Fitting an antibody Fv to serine O-acetyltransferase

A surface that mixes greasy side chains with charged ones poses a double problem: a binder must cover the hydrocarbon without leaving buried charges or backbone groups unpaired. The strands and loops of this site on serine O-acetyltransferase from Clostridium perfringens form such a surface. All structures and outcomes described here come from computation, and none has been measured.

The target sequence is MNRLKYKYGYEISSNAKIGEGFYIGHLGPIIINPKAKLGKNINISSGVTIGQQNRVDKKGYPTICDNVWIGANAIIVGNINIGKNVLIAPGAYINFDVPDNSIVIGNPGIVKENKKATDGYLQYKI

The starting Fv is VH: QVQLVQSGAEVKKPGASVKVSCKASGYTRTSYTIHWVRQAPGQGLEWMGRIATSQGNIKYAPRLQDRVTMTRDTSTSTVYMELSSLRSEDTAVYYCASDSVSADYWGQGTTVTVSS VL: DVVMTQSPLSLPVTLGQPASISCKSSQSLVDEFGLIDLNWFQQRPGQSPRRLIYQNDDRSPGVPDRFSGSGSGTDFTLKISRVEAEDVGVYYCLQDSIQESLFGQGTRLEIK

The predicted pose of the binder on its target:
Amino acid sequence: MNRLKYKYGYEISSNAKIGEGFYIGHLGPIIINPKAKLGKNINISSGVTIGQQNRVDKKGYPTICDNVWIGANAIIVGNINIGKNVLIAPGAYINFDVPDNSIVIGNPGIVKENKKATDGYLQYKI
Amino acid sequence: QVQLVQSGAEVKKPGASVKVSCKASGYTRTSYTIHWVRQAPGQGLEWMGRIATSQGNIKYAPRLQDRVTMTRDTSTSTVYMELSSLRSEDTAVYYCASDSVSADYWGQGTTVTVSS
Amino acid sequence: DVVMTQSPLSLPVTLGQPASISCKSSQSLVDEFGLIDLNWFQQRPGQSPRRLIYQNDDRSPGVPDRFSGSGSGTDFTLKISRVEAEDVGVYYCLQDSIQESLFGQGTRLEIK
């Protein structure tokens, strides 16, 4: 991790729990809080922050389930659950739970349920 | 089960305002999106706007944006729609509806009558 | 300035026969993620509307399989393979994007 941090701007703690099939699609800064939990087949673009929230009912760190594609510059914060088969559009801001089979767009994010949310997006899916 | 219960019928004069409430129950999370839709007598459905309860993401229909205000009270799980400068053509049934396609939750409707 | 246009506006159908309702958008409803923000609603007499179809061709839970949605780009169709008595009502298409939502004018389905 330290070589990747200095060369590519990745800040991913060795303590982060990240499942199989993790894929980074582009060079650039990525920040994943060490207490966040990421499932299988998580694809991340540059500029993504998966971070802590300190306010009352969302205090804590995200849990992200399997088969999630996270677009460039998306921000995911707080004690929230991101379900399975979720596409997070570039630039989306998410501090709320996202159900399975969804596309999240905008800042603040709006959820659009879709059974084919990640079709054609996930690289090296296991 | 999610349930959306709206406030009762209203009779208003032209130029007044009306505020319709929509109370949600049965949600296990505090972040959800409520749409407001109205239907004038004998007419089709007209989308008025939406409010997401988390960060206050609000979008109004362009034709109504100068007269409609949507607010929320997360402590009571209630959203409100207020329409000002009422006209006779605002006479309609006003619905709130959930933004969940997996379970279609609509309020019972609130009849607003604007008469001189 | 998206406009949703339904046809026909009135649709008398013989019981047991198929029905088809068209909805046309002035702009494409397919975005770069393949999201098709086209929905179909049914409003039975005296009832609140209910969603039949979302994302162009996905049936909502509890909707009979005689209802199907199809289409692409700007042209969309709701089909009822065999019309039943409980299908009487008004049908609306809805474009539902993050920027705005727009209903078509409605199609009144009646048994003749």
């Amino acid at each position: 991790m330290n070589r990747l941090k200095y060369k590519y701007g990745y800040e991913i703690s060795s303590n982060a729990k990240i499942g199989e099939g993790f894929y980074i699609g582009h060079l650039g800064p990525i920040i994943i809080n060490p207490k966040a939990k990421l499932g299988k087949n998580i694809n991340i673009s540059s500029g993504v922050t998966i971070g802590q929230q300190n306010r009352v009912d969302k205090k804590g760190y995200p849990t992200i389930c399997d088969n999630v594609w996270i677009g460039a510059n998306a921000i995911i914060v707080g004690n929230i659950n991101i379900g399975k088969n979720v596409l997070i559009a570039p630039g989306a801001y998410i501090n709320f739970d996202v159900p399975d089979n969804s596309i999240v767009i905008g800042n603040p994010g709006i959820v659009k349920e879709n059974k084919k949310a990640t079709d054609g997006y996930l690289q090296y899916k296991i | 089960q999610v349930q959306l219960v709206q406030s009762g019928a209203e009779v208003k004069k032209p130029g007044a305002s009306v505020k319709v409430s929509c109370k949600a129950s049965g949600y296990t999370r505090t972040s959800y999106t409520i749409h407001w839709v109205r239907q004038a007598p004998g007419q089709g459905l007209e989308w008025m706007g939406r409010i997401a309860t988390s960060q206050g993401n609000i979008k109004y229909a362009p034709r109504l944006q100068d007269r409609v205000t949507m607010t929320r009270d997360t402590s009571t799980s209630t959203v409100y729609m207020e329409l000002s400068s009422l006209r006779s053509e605002d006479t309609a049934v006003y619905y709130c509806a959930s933004d969940s396609v997996s379970a279609d939750y609509w309020g019972q409707g609130t009849t607003v009558t604007v008469s001189s | 300035d998206v406009v949703m246009t339904q046809s026909p506006l009135s649709l008398p159908v013989t019981l047991g026969q198929p029905a088809s309702i068209s909805c046309k958008s002035s702009q494409s409803l397919v975005d770069e993620f393949g999201l098709i923000d086209l929905n179909w609603f049914q409003q039975r007499p005296g009832q609140s509307p209910r969603r039949l179809i979302y994302q162009n061709d996905d049936r909502s839970p509890g909707v009979p399989d005689r209802f199907s949605g199809s289409g692409s780009g700007t042209d969309f169709t709701l089909k009822i393979s065999r019309v039943e008595a409980e299908d009487v009502g008004v049908y609306y298409c809805l474009q539902d994007s993050i920027q705005e939502s727009l209903f078509g004018q409605g199609t009144r389905l009646e048994i003749k």

Binder residues are marked VH or VL and numbered sequentially along each chain, not by an antibody scheme; unmarked residues belong to the target. Each mutant is made from, and compared with, the best design so far, called the template.

The first mutant combines VH Arg50→Ser and VH Asn57→Ser, both in CDR-H2, and is predicted to bind worse. In the template, VH Asn57 hydrogen-bonds to the backbone of Pro108 and rests against Pro108 and Ile110, while VH Arg50 only grazes Ile110. Serine may be too short for either role, but the mutant has no reliable pose to show this.

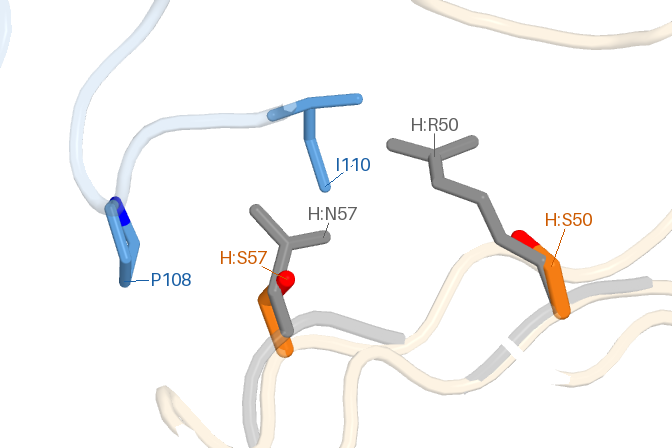
VH Arg50→Ser and VH Asn57→Ser, overlaid on the template's pose near Pro108 and Ile110, with old side chains gray, new ones orange and target residues blue. In every panel, a dashed line is a polar contact in that particular model; the description keeps to bonds found in a majority of the models.

With VL Asp58→Gly in CDR-L2 and VL Asp96→Ser in CDR-L3, computed binding goes down sharply. VL Asp58 hardly reaches Lys115, whereas VL Asp96 holds Lys112 through a salt bridge and a backbone hydrogen bond. Removing this lysine's only acidic partner is a plausible cause, although the mutant's placement is uncertain and the glycine may contribute.

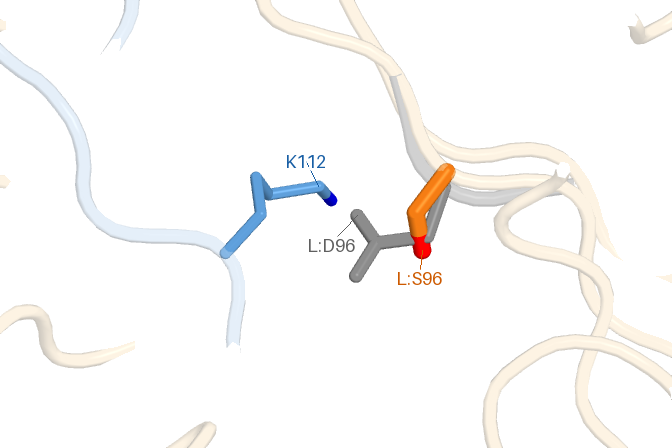
VL Asp96→Ser, overlaid on the template's pose beside Lys112.

Pairing VH Asp99→Ser in CDR-H3 with VL Asp58→Gln makes predicted binding weaker. Both positions remain peripheral: the first shifts from brushing Val111 to brushing Glu113, and the second stays loosely beside Lys115. Elsewhere, Lys112 leaves VL Asp96 for VL Asp31 and VL Asp37, and VL Phe33 trades Pro90 for Ile103. These exchanges do not clearly explain the loss.

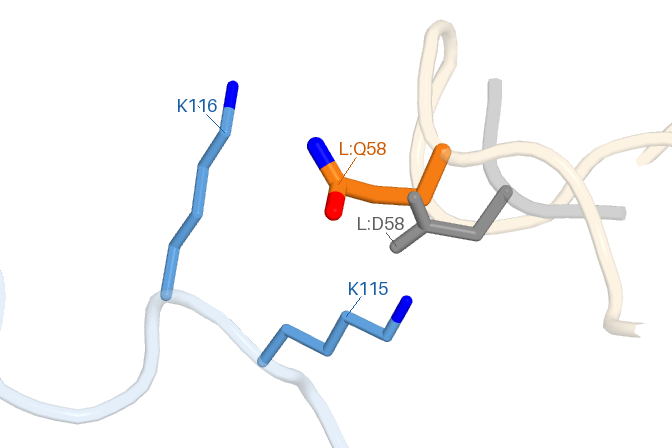
VL Asp58→Gln near Lys115 and Lys116.

VL Tyr54→Lys in the framework and VL Ser97→Glu in CDR-L3 are together predicted to diminish binding. The tyrosine lies at the fringe of Glu113 and Lys115, the serine at the fringe of Lys112. New charges might find partners there, but Lys115 could also repel the added lysine. No dependable pose emerges to settle the matter.

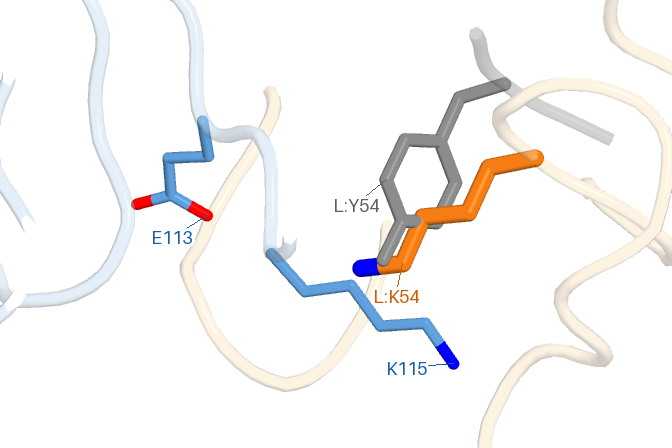
VL Tyr54→Lys near Glu113 and Lys115.

The mutant carrying VH Arg50→Phe and VL Ile98→Val is predicted to bind worse. VL Ile98, in CDR-L3, lies against Ile105 and Ile110, and valine offers that hydrophobic patch one carbon fewer. A rigid ring may also be a poor substitute for the flexible arginine near Ile110. Without a trustworthy pose, both ideas remain conjecture.

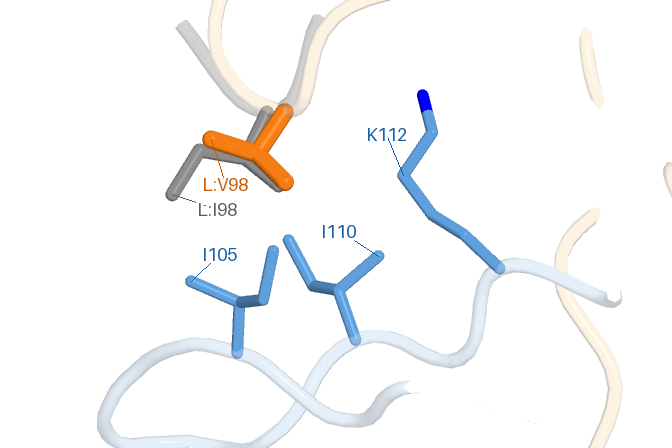
VL Ile98→Val near Ile105, Ile110 and Lys112.

For VH Ala52→Phe in CDR-H2 with VL Ile36→Ala in CDR-L1, predicted binding is stronger. VH Ala52 scarcely meets Ile110, but the new ring reaches Phe96 and Val111, probably filling space over nonpolar surface. VL position 36 has no lasting target contact before or after, though an indirect effect is possible.

Around these edits, VH Ser31 gains a hydrogen bond to the Asp97 backbone, VL Phe33 reaches Ile103, and VL Asp37 forms a salt bridge with Lys112. The hydrogen bonds from VH Asn57 to Pro108 and from the VL Asp96 backbone to Lys112 disappear. Both edits enter the template.

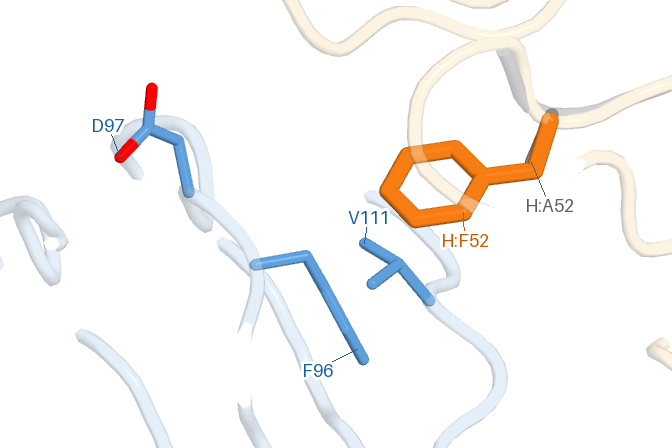
VH Ala52→Phe near Phe96, Asp97 and Val111, with the old binder overlaid on the new pose.

VH Arg50→Glu and VH Ser54→Val, both in CDR-H2, make predicted binding much weaker. The first reverses a charge near Ile110, and the second puts a branched side chain where a small serine sits against Phe96. An ill-placed acid or crowding could be responsible, but the mutant cannot be positioned with confidence.

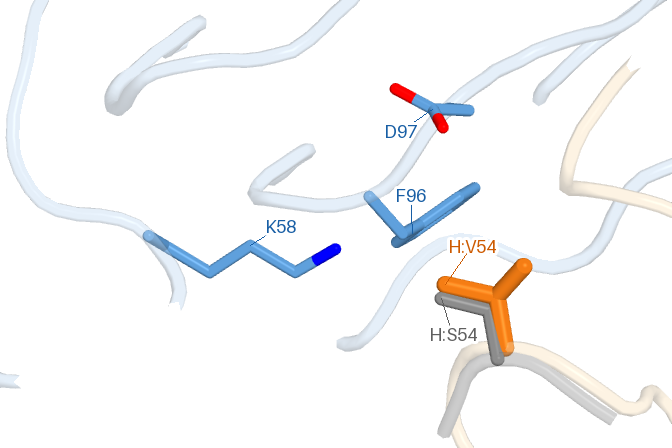
VH Ser54→Val, overlaid on the template's pose near Lys58, Phe96 and Asp97.

VH Ser54→Ala together with VL Phe33→Tyr in CDR-L1 is predicted to boost binding. Alanine keeps the contact with Phe96 while shedding a hydroxyl, which may suit an aromatic neighbor. Tyrosine retains Leu87, Ala89 and Tyr121 but gives up Ile103. Meanwhile VH Arg50 settles against Ile110, and VH Asn57 recovers its hydrogen bond to the Pro108 backbone. The credit cannot be divided, and both edits are carried forward.

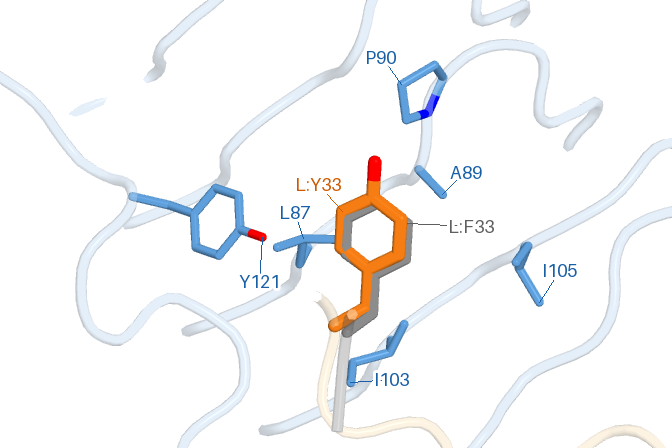
VL Phe33→Tyr among Leu87, Ala89, Pro90, Ile103, Ile105 and Tyr121.

When VH Arg50→Asp accompanies VH Ser100→Thr in CDR-H3, computed binding goes down steeply. The short aspartate loses arginine's contact with Ile110, while VH position 100 merely skims Epsilon in either form. VL Tyr33 gains Ile105, but VH Phe52 lets go of Gly109 and Ile110, and VH Gln55 of Pro108. This pattern suggests that the arginine helps seat CDR-H2 as a whole.

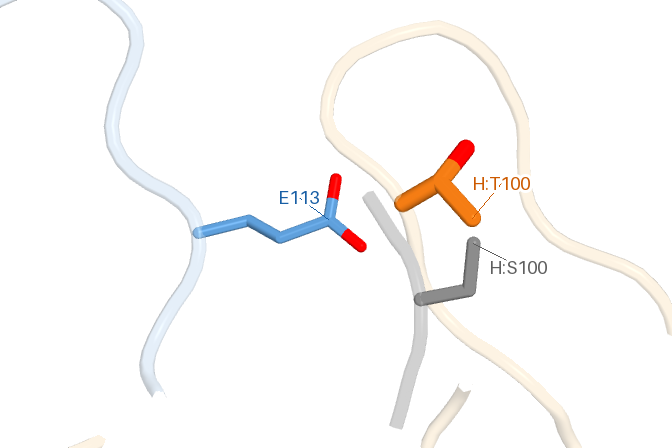
VH Ser100→Thr beside Glu113.

A mutant with VH Gln55→Asn, VH Ser100→Thr and VL Leu35→Thr is predicted to bind better. In CDR-H2, the shorter amide gives up a hydrogen bond to Asn95 and contact with Phe96, but stays on Pro108 and hydrogen-bonds to the Gly109 backbone. In CDR-L1, threonine preserves leucine's packing against Ile103 and Ile105, and its backbone now hydrogen-bonds to Lys112. VL Tyr33 also reaches Ile105.

The new hydrogen bonds may account for the gain. VH Thr100 remains marginal beside Glu113, and its presence here points to VH Asp50 as the likelier trouble in the previous mutant. All three edits join the template.

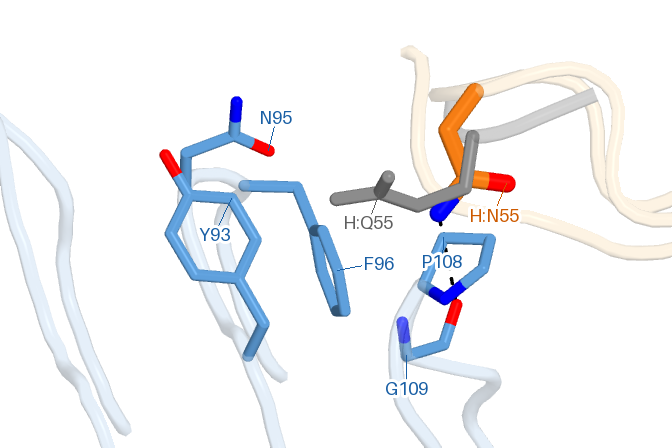
VH Gln55→Asn near Tyr93, Asn95, Phe96, Pro108 and Gly109.

With VH Arg29→Phe in CDR-H1 and VH Ala103→Gly in CDR-H3, predicted binding is far weaker. The arginine lies against Pro99 and forms a salt bridge with Glu113, and phenylalanine keeps neither contact. VH Ser31 also loses Phe96, and VL Thr35 loses Ile103 and its bond to Lys112. VH position 103 stays clear of the target, so the missing charge pair is the more direct explanation, although glycine could loosen its loop.

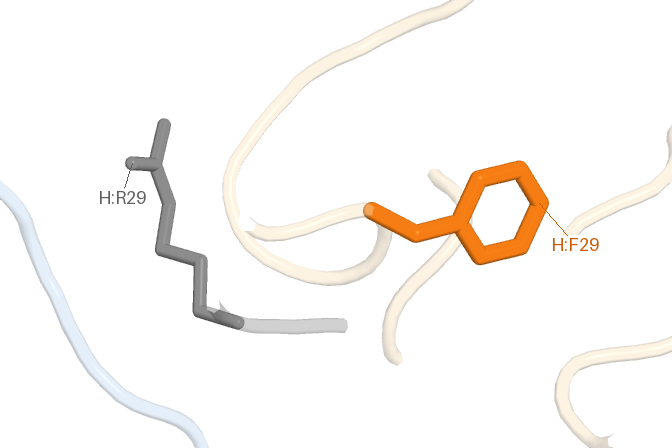
VH Arg29→Phe, with the old binder overlaid on the new pose and no target residue close enough to draw.

The adjacent CDR-H3 edits VH Thr100→Asp and VH Val101→Phe are predicted to diminish binding. The aspartate brings a like charge to the edge of Glu113. Valine rests on that glutamate, whereas phenylalanine lies against Asn101, Asn114 and Lys115. VH Phe52 exchanges Gly109 for Pro99, and VH Arg50 loses Ile110, suggesting that repulsion or added bulk displaces the VH loops.

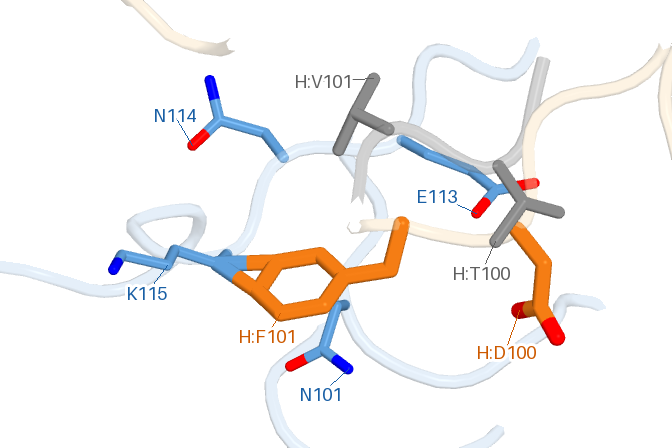
VH Thr100→Asp and VH Val101→Phe near Asn101, Glu113, Asn114 and Lys115, with the old binder overlaid on the new pose.

Combining VH Thr33→Ile, VH Thr100→Ser and VL Asp37→Tyr gives a mutant predicted to bind much worse. In CDR-H1, isoleucine firms up a faint contact with Ile110, and VH position 100 remains marginal. In CDR-L1, however, tyrosine forfeits the salt bridge to Lys112 and finds no steady partner. VH Asp99 now pairs with the lysine, but VL Tyr33 slips off Pro90 and Ile105, and VH Ser31 off Phe96. The location of the acid may therefore matter as much as its charge.

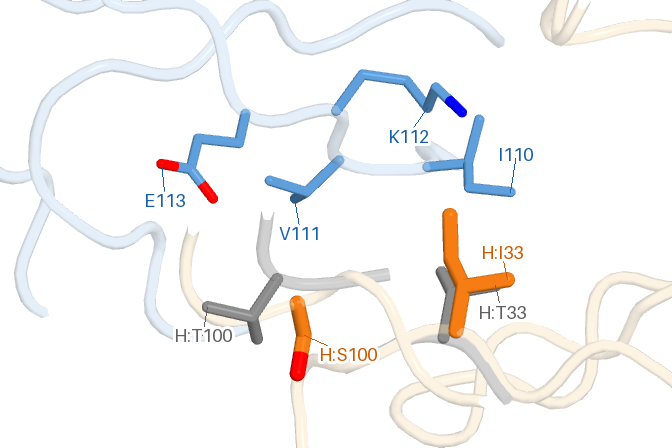
VH Thr33→Ile and VH Thr100→Ser near Ile110, Val111, Lys112 and Glu113.

VL Thr35→Ser with VL Asp96→Tyr leaves computed binding essentially unchanged. Serine has only a slight hold on Ile103, Ile105 and Lys112, and tyrosine packs against Lys112 in place of a salt bridge. VL Tyr54 loses Lys115, but new CDR-H3 contacts with Glu113, Asn114 and Lys115 may compensate. An acid at VL position 96 thus seems dispensable here, perhaps because VL Asp37 remains. Neither edit is kept.

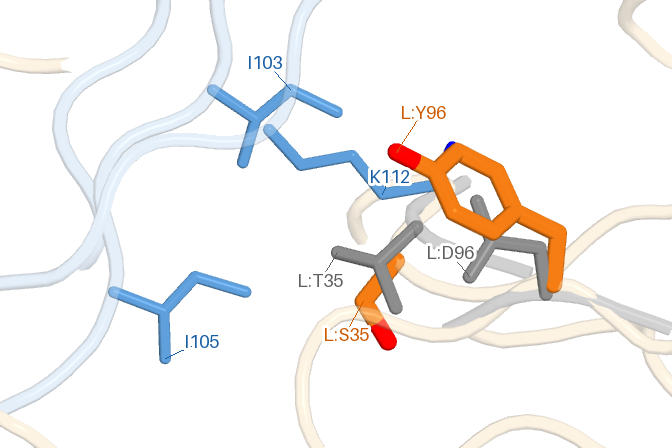
VL Thr35→Ser and VL Asp96→Tyr near Ile103, Ile105 and Lys112.

The best design is the template carrying VH Phe52, Ala54, Asn55 and Thr100 with VL Tyr33, Thr35 and Ala36. It has a confidently modelled interface and is predicted to bind far better than the starting Fv.

Its sequence is VH: QVQLVQSGAEVKKPGASVKVSCKASGYTRTSYTIHWVRQAPGQGLEWMGRIFTANGNIKYAPRLQDRVTMTRDTSTSTVYMELSSLRSEDTAVYYCASDTVSADYWGQGTTVTVSS VL: DVVMTQSPLSLPVTLGQPASISCKSSQSLVDEYGTADLNWFQQRPGQSPRRLIYQNDDRSPGVPDRFSGSGSGTDFTLKISRVEAEDVGVYYCLQDSIQESLFGQGTRLEIK

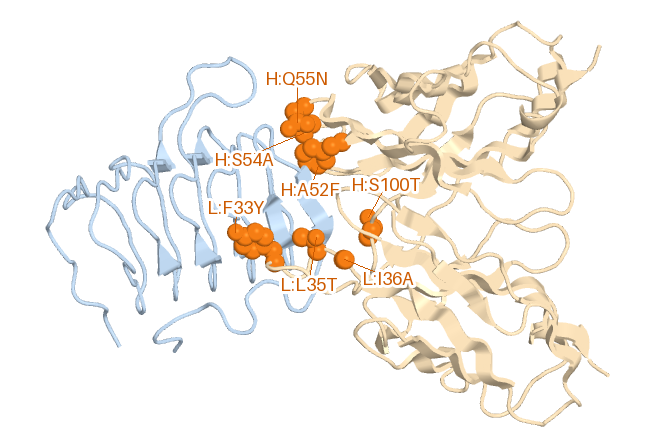
The final complex, with the target pale blue, the binder pale orange and side chains that differ from the start shown as orange spheres.

Because the edits came in groups, the preference at any one position is an inference. On the nonpolar surface, the predictions favor an aromatic ring at VH 52 over Phe96, Ile110 and Val111, a small residue at VH 54, and a ring at VL 33 against Leu87, Ala89 and Pro90. VL Thr35 covers Ile103 and Ile105, while VH Arg50 and VL Ile98 rest on Ile110. Short amides at VH 55 and 57 suit the backbone of Gly109 and Pro108.

Among the polar partners, the predictions favor arginine at VH 29 for Glu113 and aspartate at VL 37 for Lys112, supported by VL Asp96, with VL Tyr54 and VL Gln55 hydrogen-bonding to Lys115 and Asn114. They argue against replacing VH Arg50, especially with an acid, against combining an acid and a bulky ring at VH 100 and 101, and against giving up the salt bridges of VH Arg29 or VL Asp37.